The target is the probable GTP-binding protein EngB: MEVHNVELQISAVRPDQYPEQGYPEIALVGRSNVGKSSLTNTLINRKSYARTSSQPGKTQTLNFYRVEDQLFFVDVPGYGYAKVSQKEREKWGKMIEKYITSRKELKGVISLVDARHEPTDDDITMYQYLRYYDIPVLVVATKSDKIARGKWNQHESKIKKALDFDGSSAFQMFSAQTKMGKEEVWKWIEDRMGE

The starting binder is a 123-residue nanobody: QLQLVESGGGLVQAGGSLRLSCTASGFATGMGWFRQGPGKEREFVASITSYGRTIYYADSVKGRFTISRDNAKNTLYLQMNSLKSEDTAVYYCAAVTAWGNLELYRESDYDYWGKGTRVTVSS

Predicted starting complex, target first:
């Protein structure tokens, strides 16, 4: 997709705040600092439009970015910040559960992991949570430019094994620095939009 | 809320085996088994994270009981081997949905509880 127009339309915590246009939605989830804003900016041809959406102590919201009046990117607050209260974690979990179980416009989730490391327990839990609800998932392994090209298959296999990767899910190595994987990620998004 | 339904309890001879199941109606980040014997307080038996990365057993059951889960069916299992009369109890499934690195061996770590299934070990 060629992207010229993007706008943050709304920050939502409840379903009655979700956009009413009926556009397909692709949500982005991942650990804080995994490179979610960098992936988003690469996909929309911007340097710094999407910023870190999650910070300790801030109200956690779903941010709906309208893209080309055809699509929403739904930026989900990053998980894995410094320890937060059990009640705060539960509120975050309830907000996400309501979104993914009730929102018919949700066509798929991009779940980001860091290609350099094994997935964290939170990464694994997020993937299994999405699969439990039968949500289409693209796992994007970010920062692939930090890994020698000859070791990519090894890193991919380790990530897939740790996630107990479902053969119905898709996987993509990605680098915001080199833009490797951008076209493949867009292909997956566009396939989801047509559903 | 999350609903937990135990099954597989019954009467078994000492030295025998039994497998308990617990089906959850939704996703849980941690699950565990507790038991309450006659005239005793409810005690921890075993726990497992949602993906099986951390497993803990009470000393009294180590080597005899095995906890596992089927993530596709969202079902928790407890395989109980070499059963003894002191294993006679009501066994409760427990779950938590909170994210993070909780240690899962105290009753206060769990928010959701099943009604229990009775295990009787006869001599």
């Amino acid at each position: 997709m060629e992207v010229h127009n993007v706008e943050l339309q709304i920050s939502a915590v409840r379903p009655d705040q979700y956009p009413e246009q009926g556009y397909p939605e692709i949500a982005l989830v991942g650990r804080s600092n995994v490179g979610k804003s960098s992936l988003t900016n690469t996909l929309i041809n911007r340097k710094s439009y999407a910023r870190t959406s999650s910070q300790p102590g801030k109200t956690q919201t779903l941010n709906f970015y309208r893209v080309e009046d055809q699509l929403f990117f739904v930026d989900v607050p990053g998980y894995g910040y410094a320890k937060v209260s059990q009640k705060e974690r539960e509120k975050w979990g309830k907000m996400i559960e309501k979104y993914i179980t009730s929102r018919k416009e949700l066509k798929g989730v991009i779940s980001l992991v860091d290609a350099r490391h094994e997935p964290t327990d939170d990464d694994i839990t997020m993937y299994q949570y999405l699969r439990y609800y039968d949500i289409p998932v693209l796992v994007v392994a970010t920062k692939s430019d930090k890994i020698a090209r000859g070791k990519w298959n090894q890193h991919e296999s380790k990530i897939k094994k740790a996630l107990d990767f479902d053969g119905s899910s898709a996987f993509q190595m990605f680098s915001a620095q080199t833009k490797m994987g951008k076209e493949e990620v867009w292909k997956w998004i566009e396939d989801r939009m047509g559903e | 809320q999350l609903q937990l339904v135990e099954s597989g309890g019954g009467l078994v001879q000492a030295g025998g085996s039994l497998r308990l199941s617990c089906t959850a109606s939704g996703f849980a980040t941690g699950m565990g088994w507790f038991r309450q014997g006659p005239g005793k307080e409810r005690e921890f038996v075993a726990s497992i994270t949602s993906y099986g990365r951390t497993i803990y057993y009470a000393d009294s059951v180590k080597g005899r009981f095995t906890i596992s889960r089927d993530n596709a069916k969202n079902t928790l299992y407890l395989q109980m081997n070499s059963l003894k009369s002191e294993d006679t109890a009501v066994y409760y499934c427990a779950a938590v949905t909170a994210w993070g690195n909780l240690e899962l061996y105290r009753e206060s770590d769990y928010d959701y509880w099943g009604k229990g299934t009775r295990v009787t070990v006869s001599s």

The site on EngB is mostly helical. One stretch presents Gln86, Arg89, Glu90 and Trp92, and another runs from Asp121 past Ile124, Thr125 and Gln128 to Tyr129, Tyr132 and Tyr133. Residues are numbered sequentially along each chain, without an antibody numbering scheme. All structures here are computed, so every effect on binding is a prediction rather than a measurement. Each design is built from the best one so far, called the reference, and compared with it.

Does changing the binder's Tyr51 to Met hurt or help binding? It is predicted to help. Tyr51 lies against the target's Ile124, Gln128 and Asp164, while Met keeps the first two and trades Asp164 for Thr125. A flexible, nonpolar side chain may fit this helix face better. Met51 is carried forward.

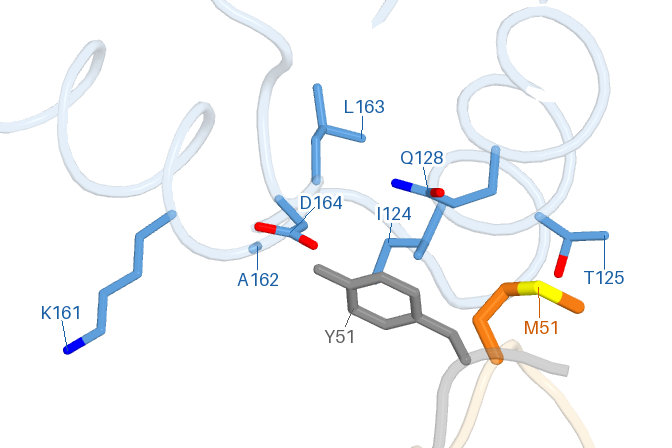
Tyr51 to Met, with the old side chain gray, the new one orange, and target residues including Ile124, Thr125 and Gln128 blue. Dashes in these pictures mark polar contacts in a single prediction; the discussion ignores those that don't recur across predictions.

Does Phe27 to Met make the nanobody a stronger binder? No, it is predicted to be weaker. The Phe ring touches the target's Thr125, Gln128, Tyr129, Tyr132 and Tyr133, whereas Met reaches only Tyr129 and Tyr132. This tyrosine-rich patch seems to prefer a broad, flat partner.

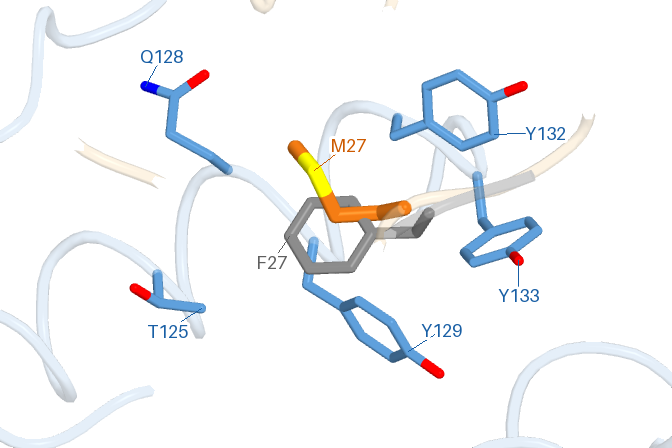
Phe27 to Met beside the target's Tyr129, Tyr132 and Tyr133.

Is it true that Phe27 to Tyr with Ser50 to Gly weakens the binder? Yes, modelled binding is weaker. Tyr27 keeps a ring but loses the target's Gln128 and Tyr133. Gly50 gives up the serine's hydrogen bond to the target's Asp121, and the binder's Met51 leaves Thr125. Either mutation could be responsible.

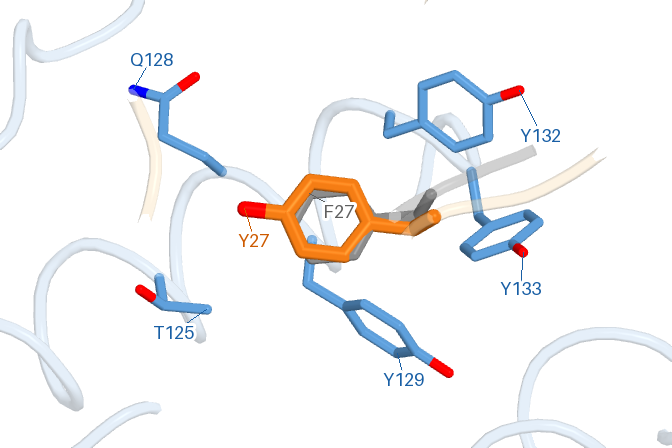
Phe27 to Tyr among the target's Thr125, Gln128, Tyr129, Tyr132 and Tyr133.

Which way does binding move when the binder's Phe27 becomes Thr? The prediction moves far downward. No reliable bound arrangement emerges, so there are no new contacts to read. Small, polar Thr probably cannot cover the surface that the ring occupies.

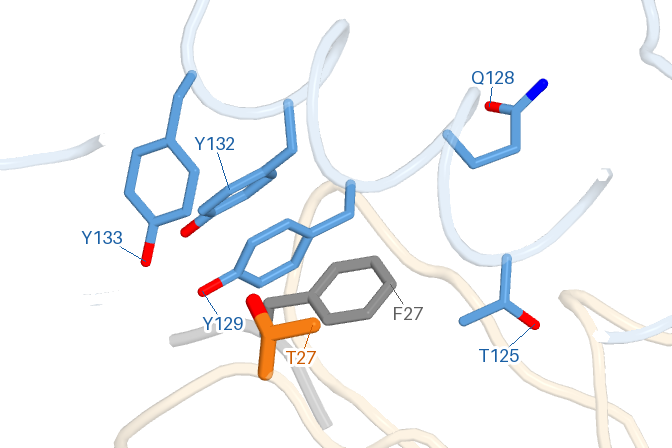
Phe27 to Thr, with the target's Thr125, Tyr129 and Tyr132.

Would a binder with Leu102 changed to Thr outperform the reference? No, it is expected to underperform. Leu102 has no consistent contact here, while Thr hydrogen bonds to the target's Gln86 and touches Arg89. However, the nanobody shifts. Despite other new contacts, its Phe27 leaves the target's Thr125 and its Trp99 loses a backbone hydrogen bond to Arg89, which may outweigh the gains.

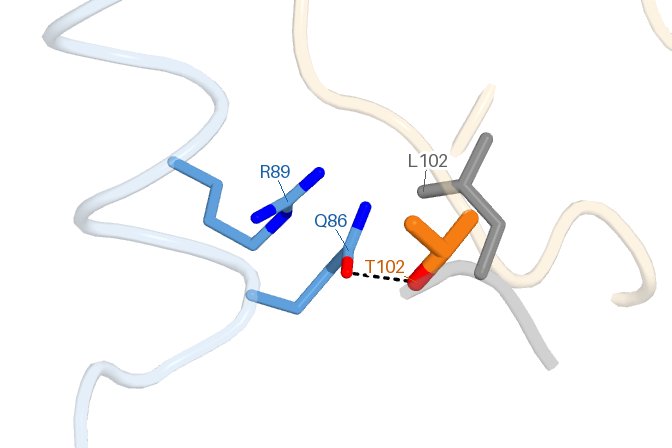
Leu102 to Thr near the target's Gln86 and Arg89.

Do Ser50 to Thr and Gly100 to Lys together help or hurt the binder? They hurt predicted binding badly. In the reference, Ser50 hydrogen bonds to the target's Asp121, and Gly100 grazes its Arg89 and Asp122. The variant cannot be placed with confidence. A long, positive Lys could crowd or repel Arg89, but its effect cannot be separated from that of Thr50.

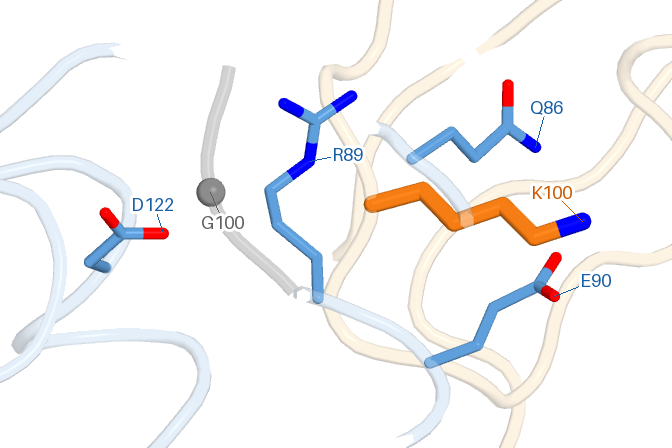
Gly100 to Lys, overlaid on the earlier design's pose, near the target's Arg89 and Asp122.

Is the nanobody a stronger binder with Asp111 changed to Ser? Yes, it is predicted to be far stronger. Asp holds a negative charge near the target's Glu90, whereas neutral Ser hydrogen bonds to it. The binder's Thr97 also gains hydrogen bonds to Glu90, and its Ala98 meets the target's Gln86. Relief of charge repulsion is the likely explanation. This design becomes the reference.

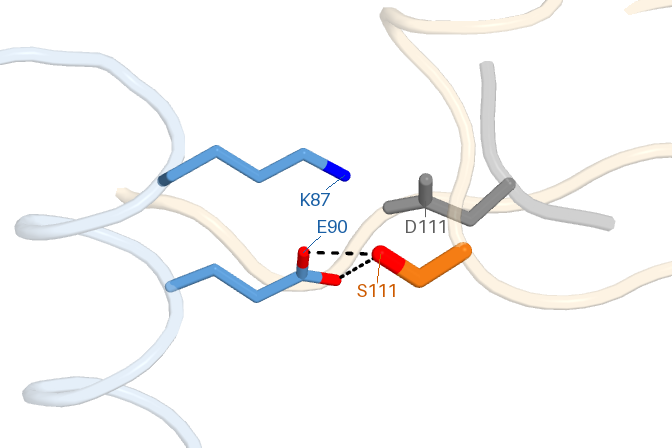
Asp111 to Ser beside the target's Lys87 and Glu90.

Is it true that Gly26 to Asp with Ser111 to Thr weakens the binder? Yes, computed binding is much weaker. Gly26 only brushes the target's Tyr132 and Tyr133. Asp hydrogen bonds to Tyr133 but approaches the target's negative Glu97. Thr111 still bonds to Glu90, yet the binder's Phe27 and Thr97 lose backbone hydrogen bonds. New repulsion is plausible, though the extra bulk of Thr111 may also matter.

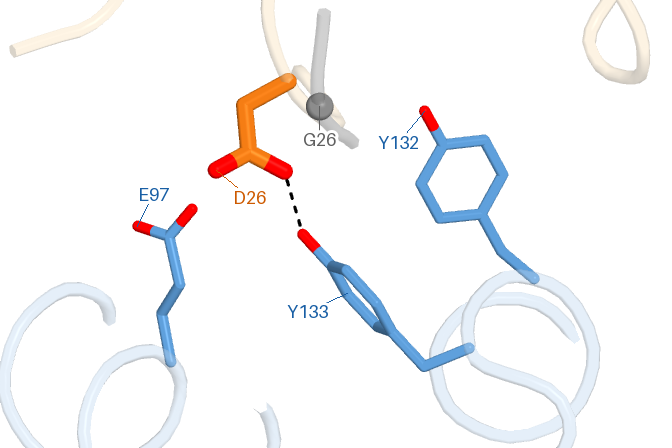
Gly26 to Asp near the target's Glu97, Tyr132 and Tyr133.

Where does binding go when the binder's Phe27 becomes Glu? It is predicted to fall steeply. The modelling finds no dependable placement for this variant. Glu presumably forfeits the ring's packing against the target's tyrosines and brings a charge that is costly to bury.

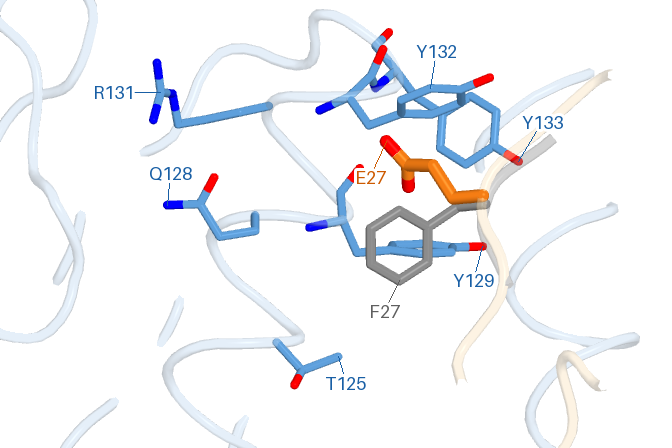
Phe27 to Glu, overlaid on the earlier design's pose, by the target's Tyr129, Tyr132 and Tyr133.

Would changing the binder's Asp109 to Glu beat the reference? No, predicted binding falls far short. The longer side chain adds a salt bridge to the target's Arg89, and the backbone hydrogen bond to Gln86 remains. But the binder's Thr97 loses its hydrogen bonds to Glu90, and its Phe27 loses a backbone bond to Tyr133. The salt bridge may cost more than it returns.

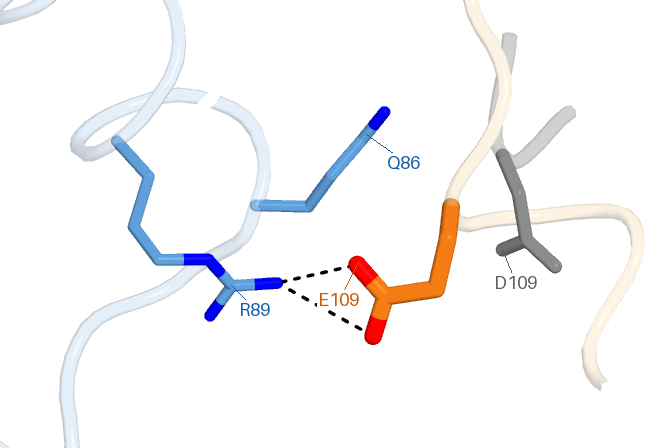
Asp109 to Glu beside the target's Gln86 and Arg89.

Does Arg53 to Leu hurt or help the binder? Neither, as predicted binding stays about the same. Arg forms a salt bridge with the target's Asp121, while Leu simply rests against that residue. The charge pair apparently adds little, and the reference keeps Arg53.

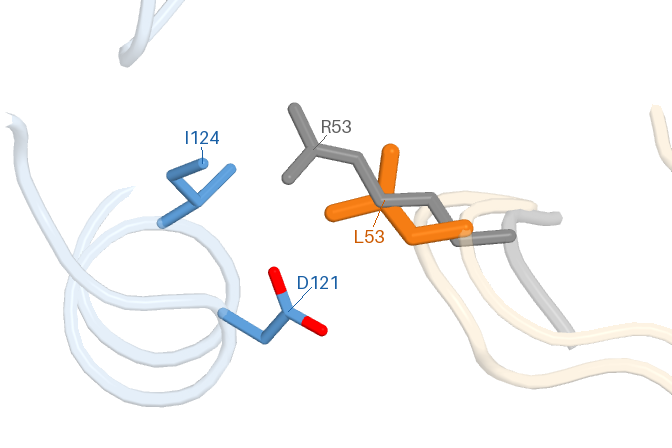
Arg53 to Leu near the target's Asp121 and Ile124.

Do Ser50 to Gln and Trp99 to Phe give a stronger binder? No, it is expected to bind about as well. Like Trp, Phe99 nestles against the target's Trp92, Thr125, Met126 and Tyr129 and makes a backbone hydrogen bond to Arg89. Gln50, like Ser in this reference, hardly reaches the target. The smaller ring seems adequate in this pairing, but neither mutation is kept.

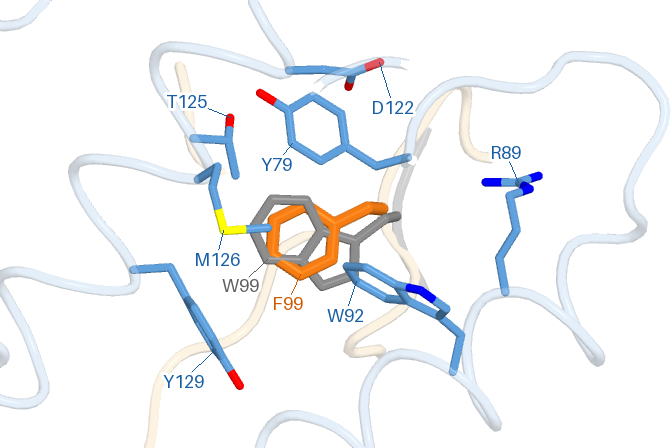
Trp99 to Phe among the target's Trp92, Thr125, Met126 and Tyr129.

Is it true that Ala98 to Ser weakens the binder? Yes, the predicted loss is large. Ala sits against the target's Gln86, Arg89 and Glu90. Ser loses Gln86, as do the binder's Leu102 and Glu103. Even an added hydroxyl may be enough to disturb this loop's close fit.

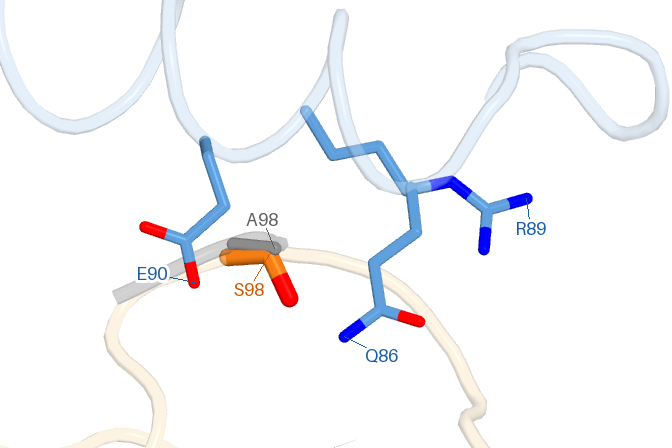
Ala98 to Ser beside the target's Gln86, Arg89 and Glu90.

Which way does binding move when the binder's Asn101 becomes Val? The prediction stays flat. Both residues make a backbone hydrogen bond to the target's Arg89, which probably explains why the side chain matters little. Asn101 stays.

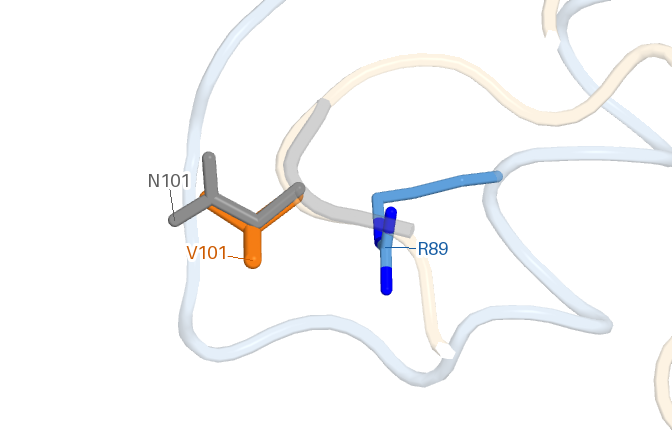
Asn101 to Val near the target's Arg89.

Would a binder carrying Ser50 to Tyr and Ser111 to Gly outperform the reference? Yes, it is predicted to bind better. Where Ser50 only skims the target's Thr125, Tyr lies against both Thr125 and Gln128. The neighbouring Met51 exchanges the target's Gln128 for Asp121. Gly111 gives up the hydrogen bond to Glu90 but remains uncharged. This design alone cannot divide the credit, and both mutations are carried forward.

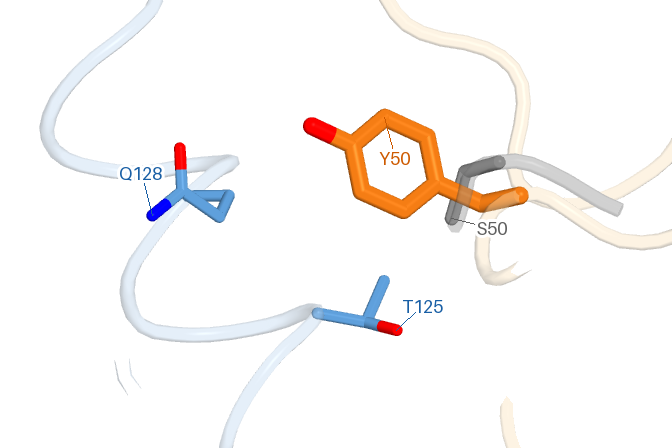
Ser50 to Tyr beside the target's Thr125 and Gln128.

Does returning the binder's Gly111 to Ser hurt or help? Neither, since modelled binding barely changes. Ser111 and the binder's Thr97 regain hydrogen bonds to the target's Glu90 without clear benefit. This suggests that Tyr50 drives the preceding gain, and that losing the negative charge at position 111 matters more than making a hydrogen bond. The reference keeps Gly111.

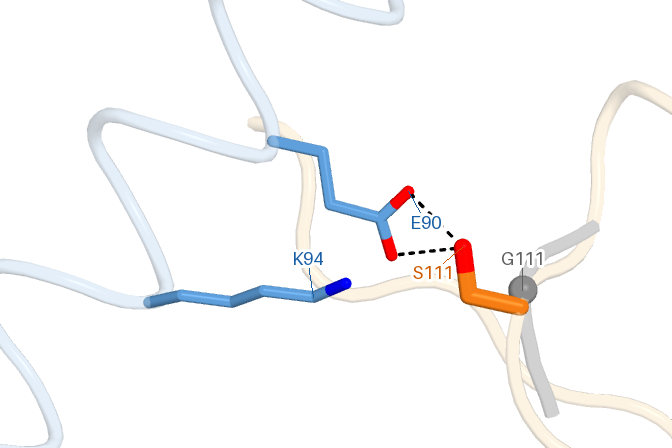
Gly111 to Ser near the target's Glu90 and Lys94.

The best design overall combines Ser50 to Tyr, Tyr51 to Met and Asp111 to Gly. It has a confidently modelled interface and is predicted to bind far better than the start.

Its sequence is: QLQLVESGGGLVQAGGSLRLSCTASGFATGMGWFRQGPGKEREFVASITYMGRTIYYADSVKGRFTISRDNAKNTLYLQMNSLKSEDTAVYYCAAVTAWGNLELYRESDYGYWGKGTRVTVSS

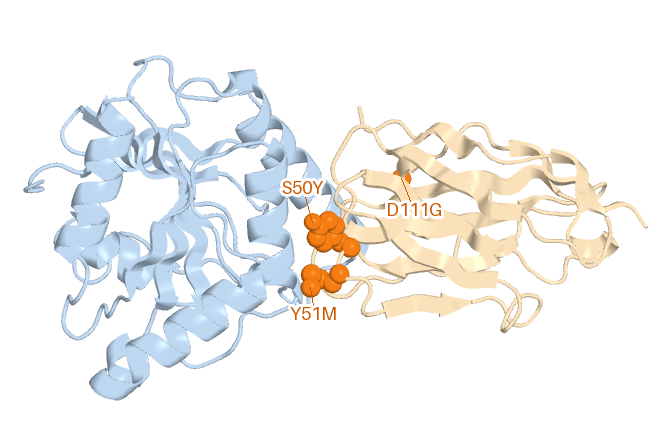
The final complex, with the target pale blue, the binder pale orange, and the side chains that differ from the start as orange spheres.

The predictions favor a binder that covers EngB's helices with aromatic and nonpolar side chains. Binder position 27 wants Phe against the target's tyrosines: Met is worse, and Thr and Glu are far worse. Position 99 holds a ring against the target's Trp92 and Met126, either Trp or, alongside Gln50, Phe. The binder's Tyr50 and Met51 suit the helix face from Asp121 to Gln128.

Near the target's Gln86, Arg89 and Glu90, the predictions favor a close loop fit, with Ala at binder position 98, Asp over Glu at 109, and a small, neutral Gly or Ser at 111. Positions 53 and 101 look more forgiving, accepting Leu and Val respectively. They disfavor negative charge beside the target's Glu90, and possibly Glu97, along with any new polar contact that comes at the expense of existing packing and backbone hydrogen bonds.